The target was a lipocalin/cytosolic fatty-acid binding domain-containing protein from Bdelloidea.

Target sequence: MSATSGIEKLQGTWEYVDGERFDDYMKEIGVGFALRQSAKLVKPKLIISQNGDRWGLKSESSLKSASYEFTPGTEFDETRLDGENIKSTIRFENDKWVHTMRDKNGKESTVTRWVDDQGQQQIEMKAGNVTARRWYKRAE

Starting minibinder sequence: DDLREENERILMELIRALDKVEARYPEYGIEDLDDLFKQLKRVIEALRGGDDAEFRRARRSFIRAFIRFLRRTRRRLLAALD

In silico complex, binder last:
């Protein structure tokens, strides 16, 4: 096991760099206008950790801090920033963190995270016909 | 755990209240909400800056603007039901 999977590179603290079409993604999944405008004003920090077979993500910003823990492949309940309760499952596939979500109306969305060859965390967010991106750099 | 977490909770409550009003009365456009969003931005900036006194002032301004908006909204809805 000398080869470390790319997924383990996601661990650590990450600082927001920039994004594309995040507002369109939030609108597509049903996030209200006031929260969308507010989210544009903050630059979250992400903390990703692992303890045994449990993984965790914490998002910290001046708007709100949020966190979740999970076992890969096991569905869990998640409360979105807007208070919507969703069903989430996170799987690791091809060195990528694949987070699938389903809201109460059956609407599905997917957030995929990976570390690129420059060492940045890339995030692809898909819902409906919308694809959005965000990316983070490792905090020093 | 402290004053910052309480202020974050209050801010999220204000944001959610505005989104609930917007969802309930979809006939309102962005222009009707402009003052509220200006006040909301002020609240967010005060929280980012850690200035609790400014946060409280901005929160009061936002609440006043929200009440004015609700009064205007109520009149429009009552008129539309006729």
């Amino acid at each position: 096991m000398s080869a470390t999977s790319g997924i383990e590179k996601l661990q650590g603290t990450w600082e927001y760099v920039d994004g594309e079409r995040f507002d369109d993604y939030m609108k597509e999944i049903g996030v209200g206008f006031a929260l969308r405008q507010s989210a544009k004003l903050v630059k979250p920090k992400l903390i990703i950790s692992q303890n045994g077979d449990r993984w965790g993500l914490k998002s910290e910003s001046s708007l709100k801090s949020a966190s979740y823990e999970f076992t890969p492949g096991t569905e869990f309940d998640e409360t979105r920033l807007d208070g919507e309760n969703i069903k989430s499952t996170i799987r690791f596939e091809n060195d990528k963190w694949v987070h699938t979500m389903r809201d109460k109306n059956g609407k599905e969305s997917t957030v995929t995270r990976w570390v690129d060859d420059q060492g940045q965390q890339q995030i692809e967010m898909k819902a409906g016909n919308v694809t959005a991106r965000r990316w983070y750099k490792r905090a020093e | 755990d402290d004053l910052r977490e309480e202020n974050e909770r209050i801010l999220m409550e204000l944001i959610r209240a505005l989104d609930k009003v917007e969802a309930r009365y979809p006939e309102y456009g962005i222009e009707d909400l402009d003052d509220l969003f200006k006040q909301l931005k002020r609240v967010i900036e005060a929280l980012r800056g850690g200035d609790d006194a400014e946060f409280r002032r901005a929160r009061r301004s936002f609440i006043r603007a929200f009440i004015r908006f609700l009064r205007r909204t109520r009149r429009r809805l009552l008129a539309a039901l006729d």

All structures and binding effects described here were predicted, and none was measured.

The first round introduced R4->H/L40->Y/L47->M into the binder. R4, on helix 1, had no stable partner, while on helix 2, L40 grazed target S38 and L47 rested against target S62. The variant ranked worse than the starting design and was dropped. It could not be placed reliably on the target. A bulky tyrosine may have crowded the interface, but the three effects could not be separated.

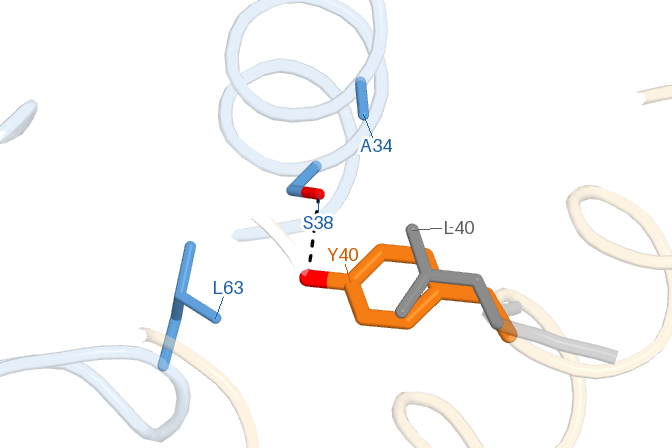
Binder L40->Y near target A34, S38 and L63, with the old side chain gray, the new one orange and target residues blue. Each close-up shows one of several predicted models, with close polar atoms joined by dashes; only those that persist from model to model count as bonds in the text.

Round two tried F37->L/L40->D/K41->R. Binder F37 lay against target F33 and A34, L40 was at the edge of target S38, and K41 leaned on target L41. This combination came out behind in the prediction, with no dependable binding arrangement. One plausible cost was putting a charged aspartate where a leucine had been partly sheltered from water.

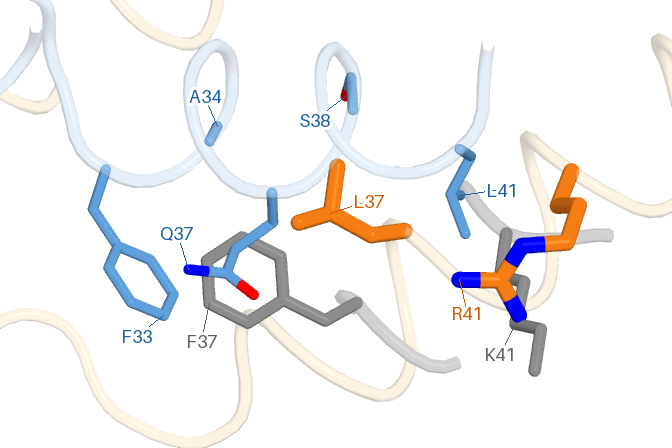
Binder F37->L and K41->R, laid onto the earlier design's pose, with target F33, A34, Q37, S38 and L41.

In round three, F37->L/K41->E again replaced the ring beside target F33 and A34 and the lysine beside target L41. Predicted affinity was about unchanged, and the starting design stayed. Binder L37 still reached target F33, and E41 still met target L41. Since leucine was tolerated at position 37 here, suspicion for the previous loss shifted toward the other two substitutions.

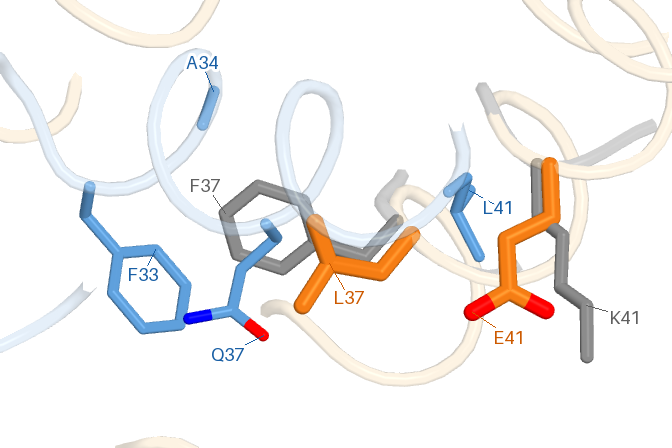
Binder F37->L and K41->E beside target F33, A34, Q37 and L41.

Round four made the single substitution E22->M on helix 1, where the glutamate only brushed target F33 and A34. The change was expected to enhance affinity, and the variant became the best design so far. The methionine settled against target F33. Its flexible, nonpolar chain probably covered the aromatic ring better than a carboxylate, which prefers to stay hydrated.

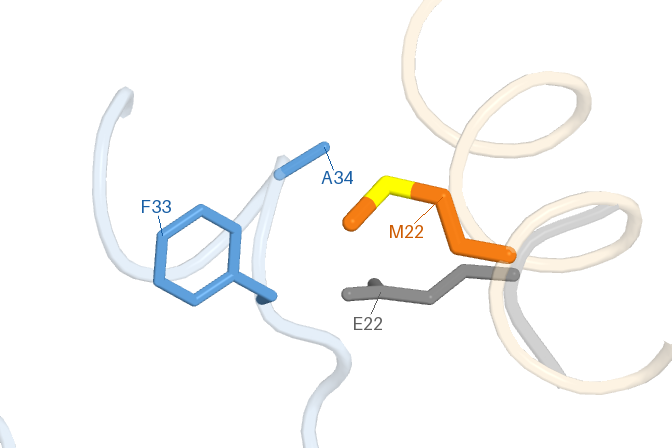
Binder E22->M next to target F33 and A34.

Next came R16->H/D19->Y. Binder R16 hydrogen-bonded to the backbone of target L81, though it lay near the positive charge of target K64. Binder D19 sat against target G32 and A34 and hydrogen-bonded to the backbone of target F33, A34 and L35. Predicted affinity decreased sharply, and no trustworthy complex emerged. Aspartate is well suited to capping the free amide groups at the start of a helix, and tyrosine probably could not take over that role, although losing the arginine may also have mattered.

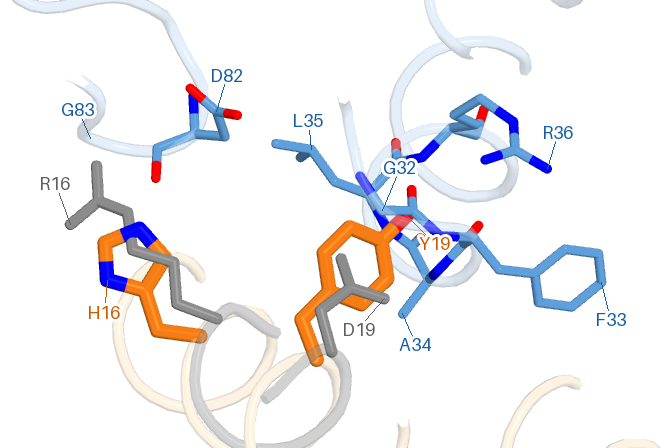
Binder D19->Y and R16->H, laid onto the earlier design's pose, with target G32 to R36, D82 and G83.

Round six tested K41->R alone, at the binder lysine that touched target L41. It ranked about level with the best design so far and was not kept. Arginine made the same contact, suggesting that the hydrocarbon stem of the side chain mattered more than its tip. This left L40->D as the likeliest cause of the loss in round two.

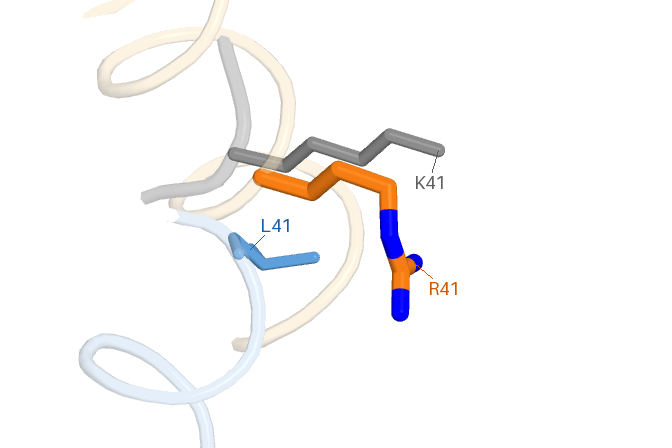
Binder K41->R beside target L41.

Round seven paired D19->W/R48->M. The aspartate held the target backbone from F33 to L35, while the arginine touched target S62 and hydrogen-bonded to the backbone of target L41. By the model, this variant was far less likely to bind, and its position on the target was uncertain. Neither substitution was isolated, but a second large loss with an aromatic residue at binder position 19 supported the importance of the aspartate's hydrogen bonds.

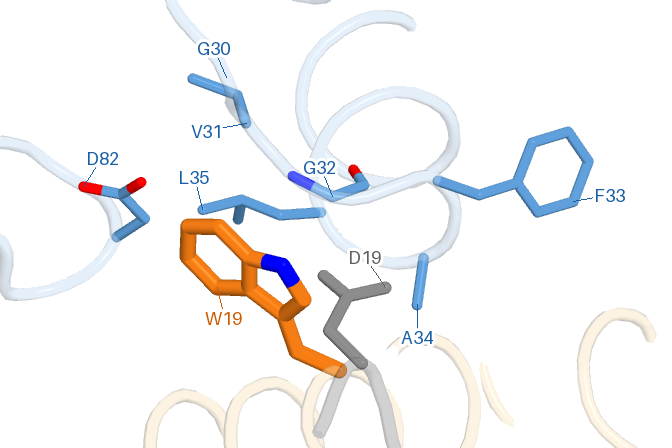
Binder D19->W, laid onto the earlier design's pose, with target G30 to L35 and D82.

In round eight, R48->K changed only that arginine, with its contact to target S62 and its bond to the backbone of target L41. The variant ranked better and was carried forward, with M22 still in place. Lysine kept the contact with target S62 but gave up the hydrogen bond, so that bond appeared dispensable. The contacts did not explain the gain.

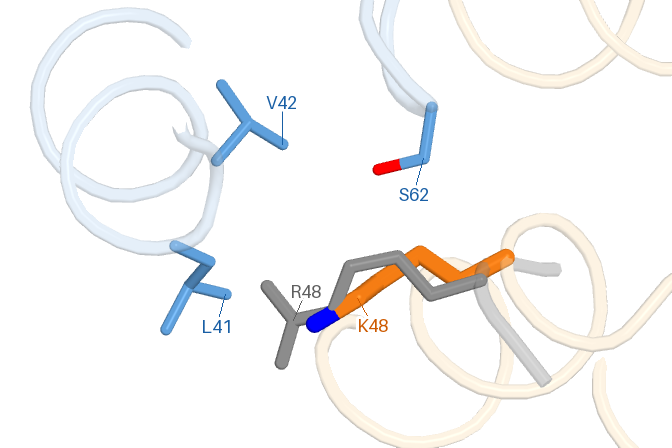
Binder R48->K near target L41, V42 and S62.

Round nine combined E6->R/I30->P/L47->R. In the best design so far, neither E6 nor I30 had a lasting contact with the target, and L47 only skimmed target S62. Predicted affinity increased, and all three substitutions were kept. Binder R6 remained without a partner, P30 met target F33, and R47 lay against target S62. Elsewhere, binder K48 left target S62, while binder E8 reached target K64 and hydrogen-bonded to the backbone of target S65. The binder may have shifted into a better fit, but no single substitution could take the credit.

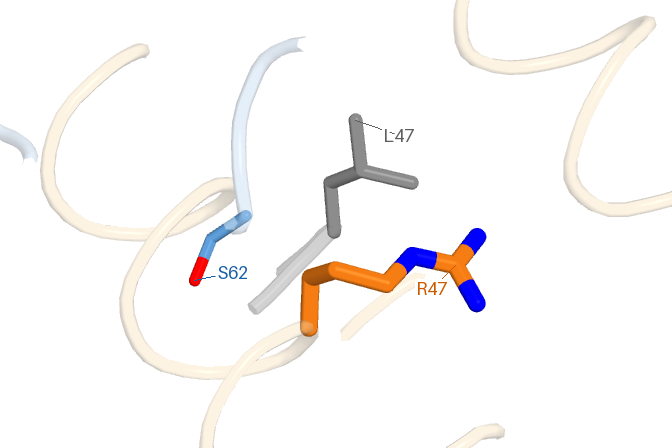
Binder L47->R next to target S62.

Round ten made I15->R, at a helix 1 isoleucine nestled against target A34, L35 and S38. It came out far behind in the prediction, without a credible bound structure. This largely nonpolar patch probably offered neither room for a long arginine nor a partner for its charge.

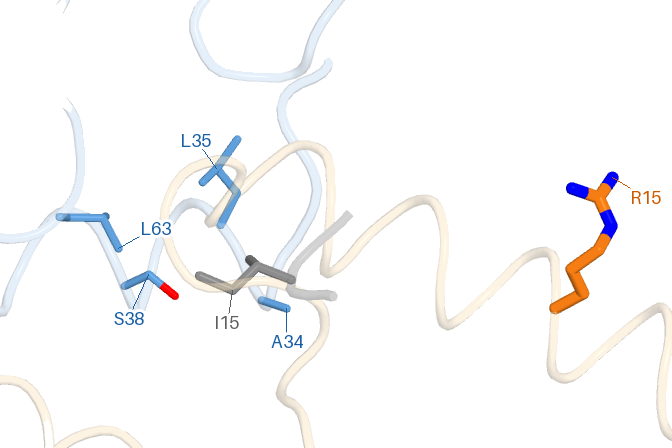
Binder I15->R, laid onto the earlier design's pose, with target A34, L35, S38 and L63.

The following substitution, E8->W, replaced the glutamate that touched target K64 and bonded to the backbone of target S65. The design ranked far worse. Tryptophan lay on target S62 and L63 instead, and binder L11 lost its contact with target L63. The large ring may have displaced useful packing while also removing a polar interaction.

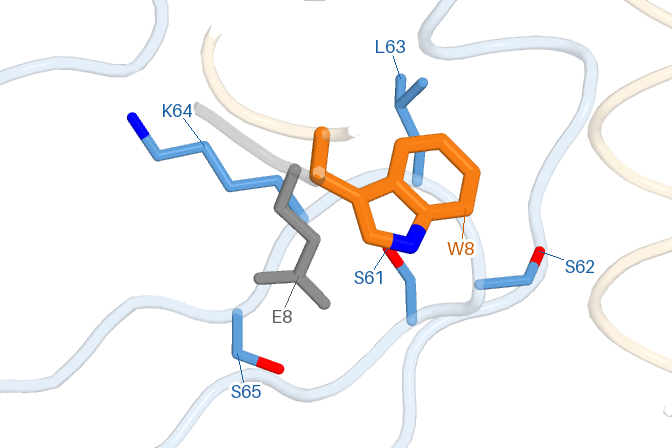
Binder E8->W alongside target S61 to S65.

Round twelve tried E8->A/R16->M. Binder E8 engaged target K64 and S65, while R16 now touched target D82 and bonded to the backbone of target L81 and D82. Predicted affinity hardly moved, and the pair was not adopted. Alanine only grazed target L63, the new methionine only grazed target D82, and binder M12 gained a contact with target L35. Unless that gain offset them, the lost hydrogen bonds seemed to contribute little, which pointed to bulk as the main trouble with tryptophan at position 8.

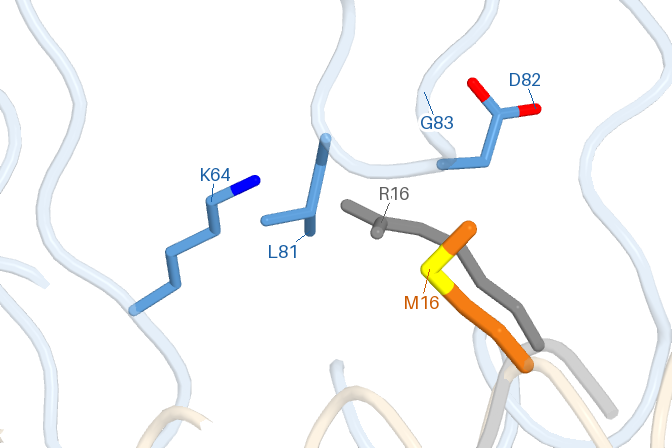
Binder R16->M near target K64, L81, D82 and G83.

In round thirteen, L18->R/K41->M altered a leucine resting on target A34 and a lysine by then in only faint contact with target L41. The pair was expected to reduce affinity greatly, and the model found no convincing placement. Binder position 41 had accepted other side chains, so the likelier cause was the charged arginine facing the methyl group of target A34.

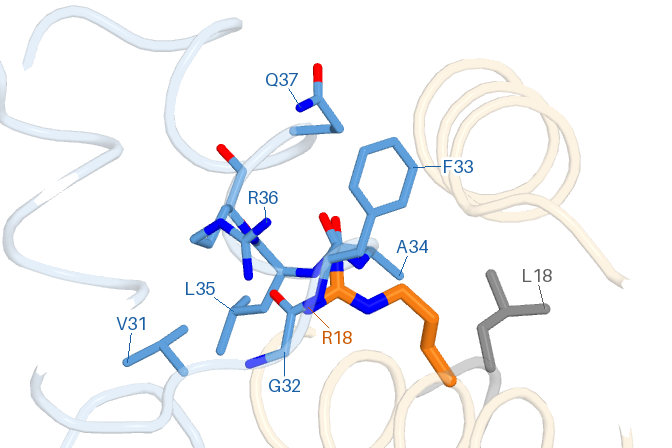
Binder L18->R, laid onto the earlier design's pose, with target V31 to Q37.

Round fourteen introduced F37->G/L40->R. At this stage binder F37 touched target A34 and Q37, and binder L40 touched target S38 and L41. The variant was much less likely to bind, by the model, and had no well-defined bound position. Glycine removes side-chain packing and tends to loosen a helix, while arginine brought charge to a nonpolar contact. Either could have been responsible.

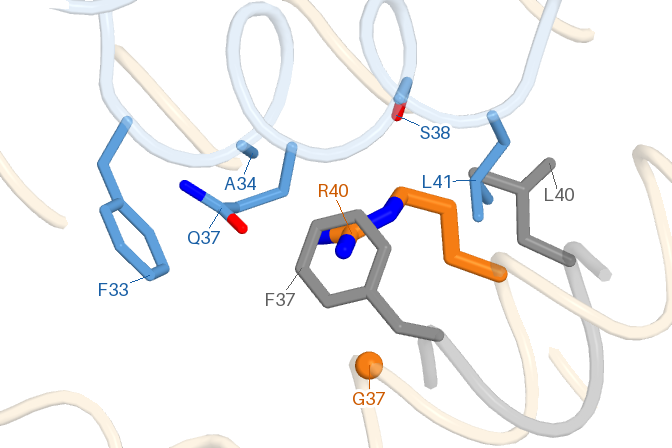
Binder F37->G and L40->R with target F33, A34, Q37, S38 and L41.

Round fifteen brought R4->E/I15->T/R47->G. Binder R4 had no regular partner, I15 fitted against target A34, L35 and S38, and R47 lay on target S62. Predicted affinity fell steeply, and the new contacts could not be assigned with confidence. A smaller, more polar threonine may have filled the isoleucine's place poorly, though a glycine in helix 2 could also have contributed.

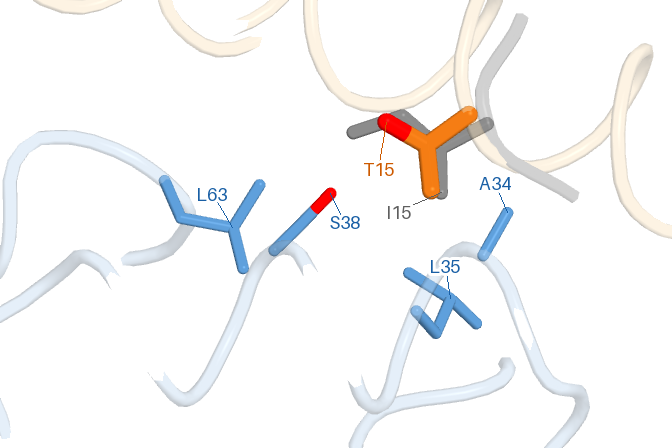
Binder I15->T facing target A34, L35, S38 and L63.

Round sixteen applied I15->Y alone to the same isoleucine against target A34, L35 and S38. It ranked far below the best design so far and yielded no reliable complex. Tyrosine is uncharged, so charge alone could not account for the losses here. Together, the three replacements suggested a site that favored a nonpolar side chain of about isoleucine's size.

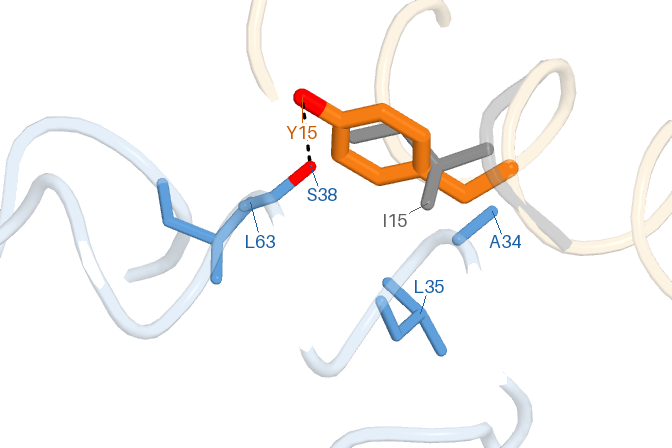
Binder I15->Y facing target A34, L35, S38 and L63.

With L18->E, round seventeen changed the leucine that covered target A34. The substitution was expected to reduce affinity by a wide margin, and the binding geometry became uncertain. Both a positive and a negative residue at this position had now accompanied large losses, consistent with the cost of stripping water from a charge beside a nonpolar surface.

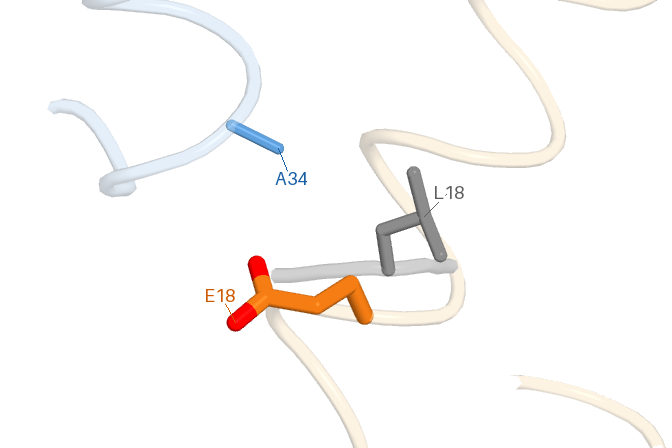
Binder L18->E opposite target A34.

Round eighteen made L18->M at that same contact with target A34. It came out roughly even in the prediction, and leucine was retained. Methionine preserved the contact, suggesting that this position could accept a different shape as long as the side chain stayed hydrophobic.

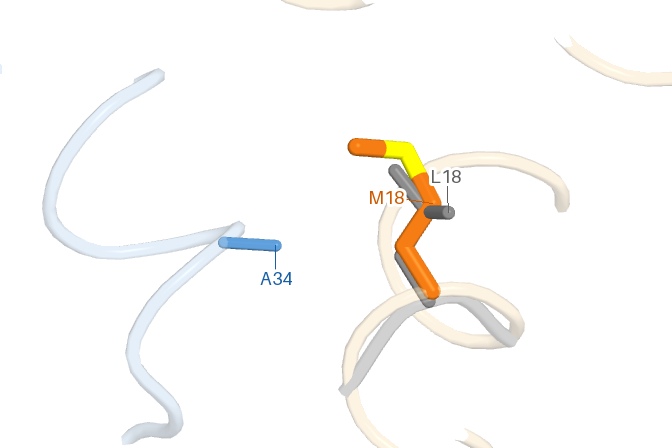
Binder L18->M opposite target A34.

Round nineteen joined R4->A/F37->V. Binder R4 made no persistent contact, while F37 lay against target A34 and Q37. The variant came out ahead in the prediction, and both substitutions were kept. Alanine likewise had no partner, and valine met target F33. Binder E8 gained a salt bridge with target K64, and binder K48 returned to target S62. Meanwhile binder R16 let go of target D82, and binder I44 of target L41. The smaller valine may have let the helices settle differently, or removing the arginine may have freed nearby E8 to pair with the target. The two effects were not separated.

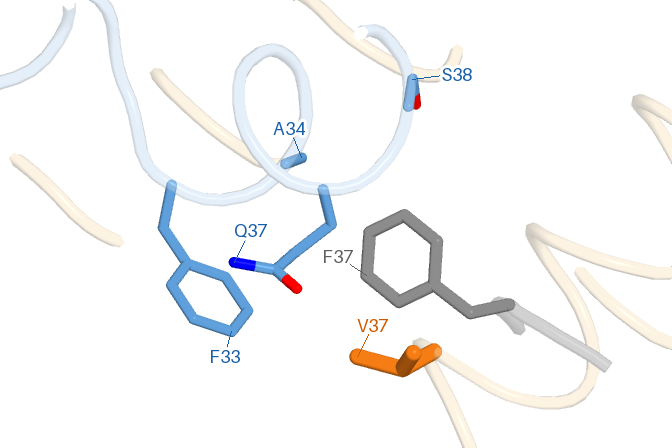
Binder F37->V near target F33, A34, Q37 and S38.

That variant was the best design overall. It carried R4->A/E6->R/E22->M/I30->P/F37->V/L47->R/R48->K, ranked far better than the start, and had a confidently predicted interface.

Final sequence: DDLAERNERILMELIRALDKVMARYPEYGPEDLDDLVKQLKRVIEARKGGDDAEFRRARRSFIRAFIRFLRRTRRRLLAALD

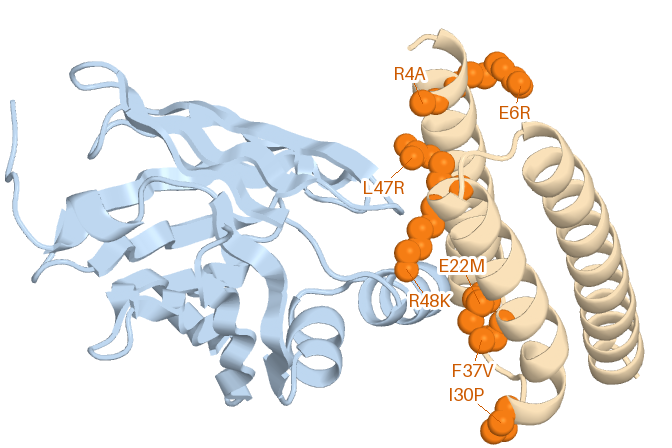
The whole final complex, with the target pale blue, the binder pale orange and the side chains that differ from the start as orange spheres.

The predictions favored a binder built around the start of the target helix bearing F33, A34 and L35. Binder positions 15, 18 and 19 appeared to carry this interface. Position 15 did best with isoleucine, and position 18 with leucine or methionine against target A34. Position 19 favored an aspartate bonded to the target backbone, although it was only ever replaced alongside another residue. Target F33 rewarded nonpolar cover, most clearly from methionine at binder position 22, with binder L33 and V37 also touching it in the final model. Binder position 37 accepted phenylalanine, leucine or valine, and position 40 was best left as leucine, since every combination that changed it lost ground.

The edges were more forgiving. Binder L11 and M12, never varied, covered target L63. Around them, the favored design set E8 against target K64, R16 against the backbone of target L81, and R47 and K48 against target S62. Yet binder positions 8 and 16 tolerated alanine and methionine together, and position 41 accepted either charge. The predictions argued against charge at binder positions 15, 18 and probably 40, against large aromatic rings at 8, 15 and probably 19, and, less certainly, against threonine at 15 and glycine in helix 2.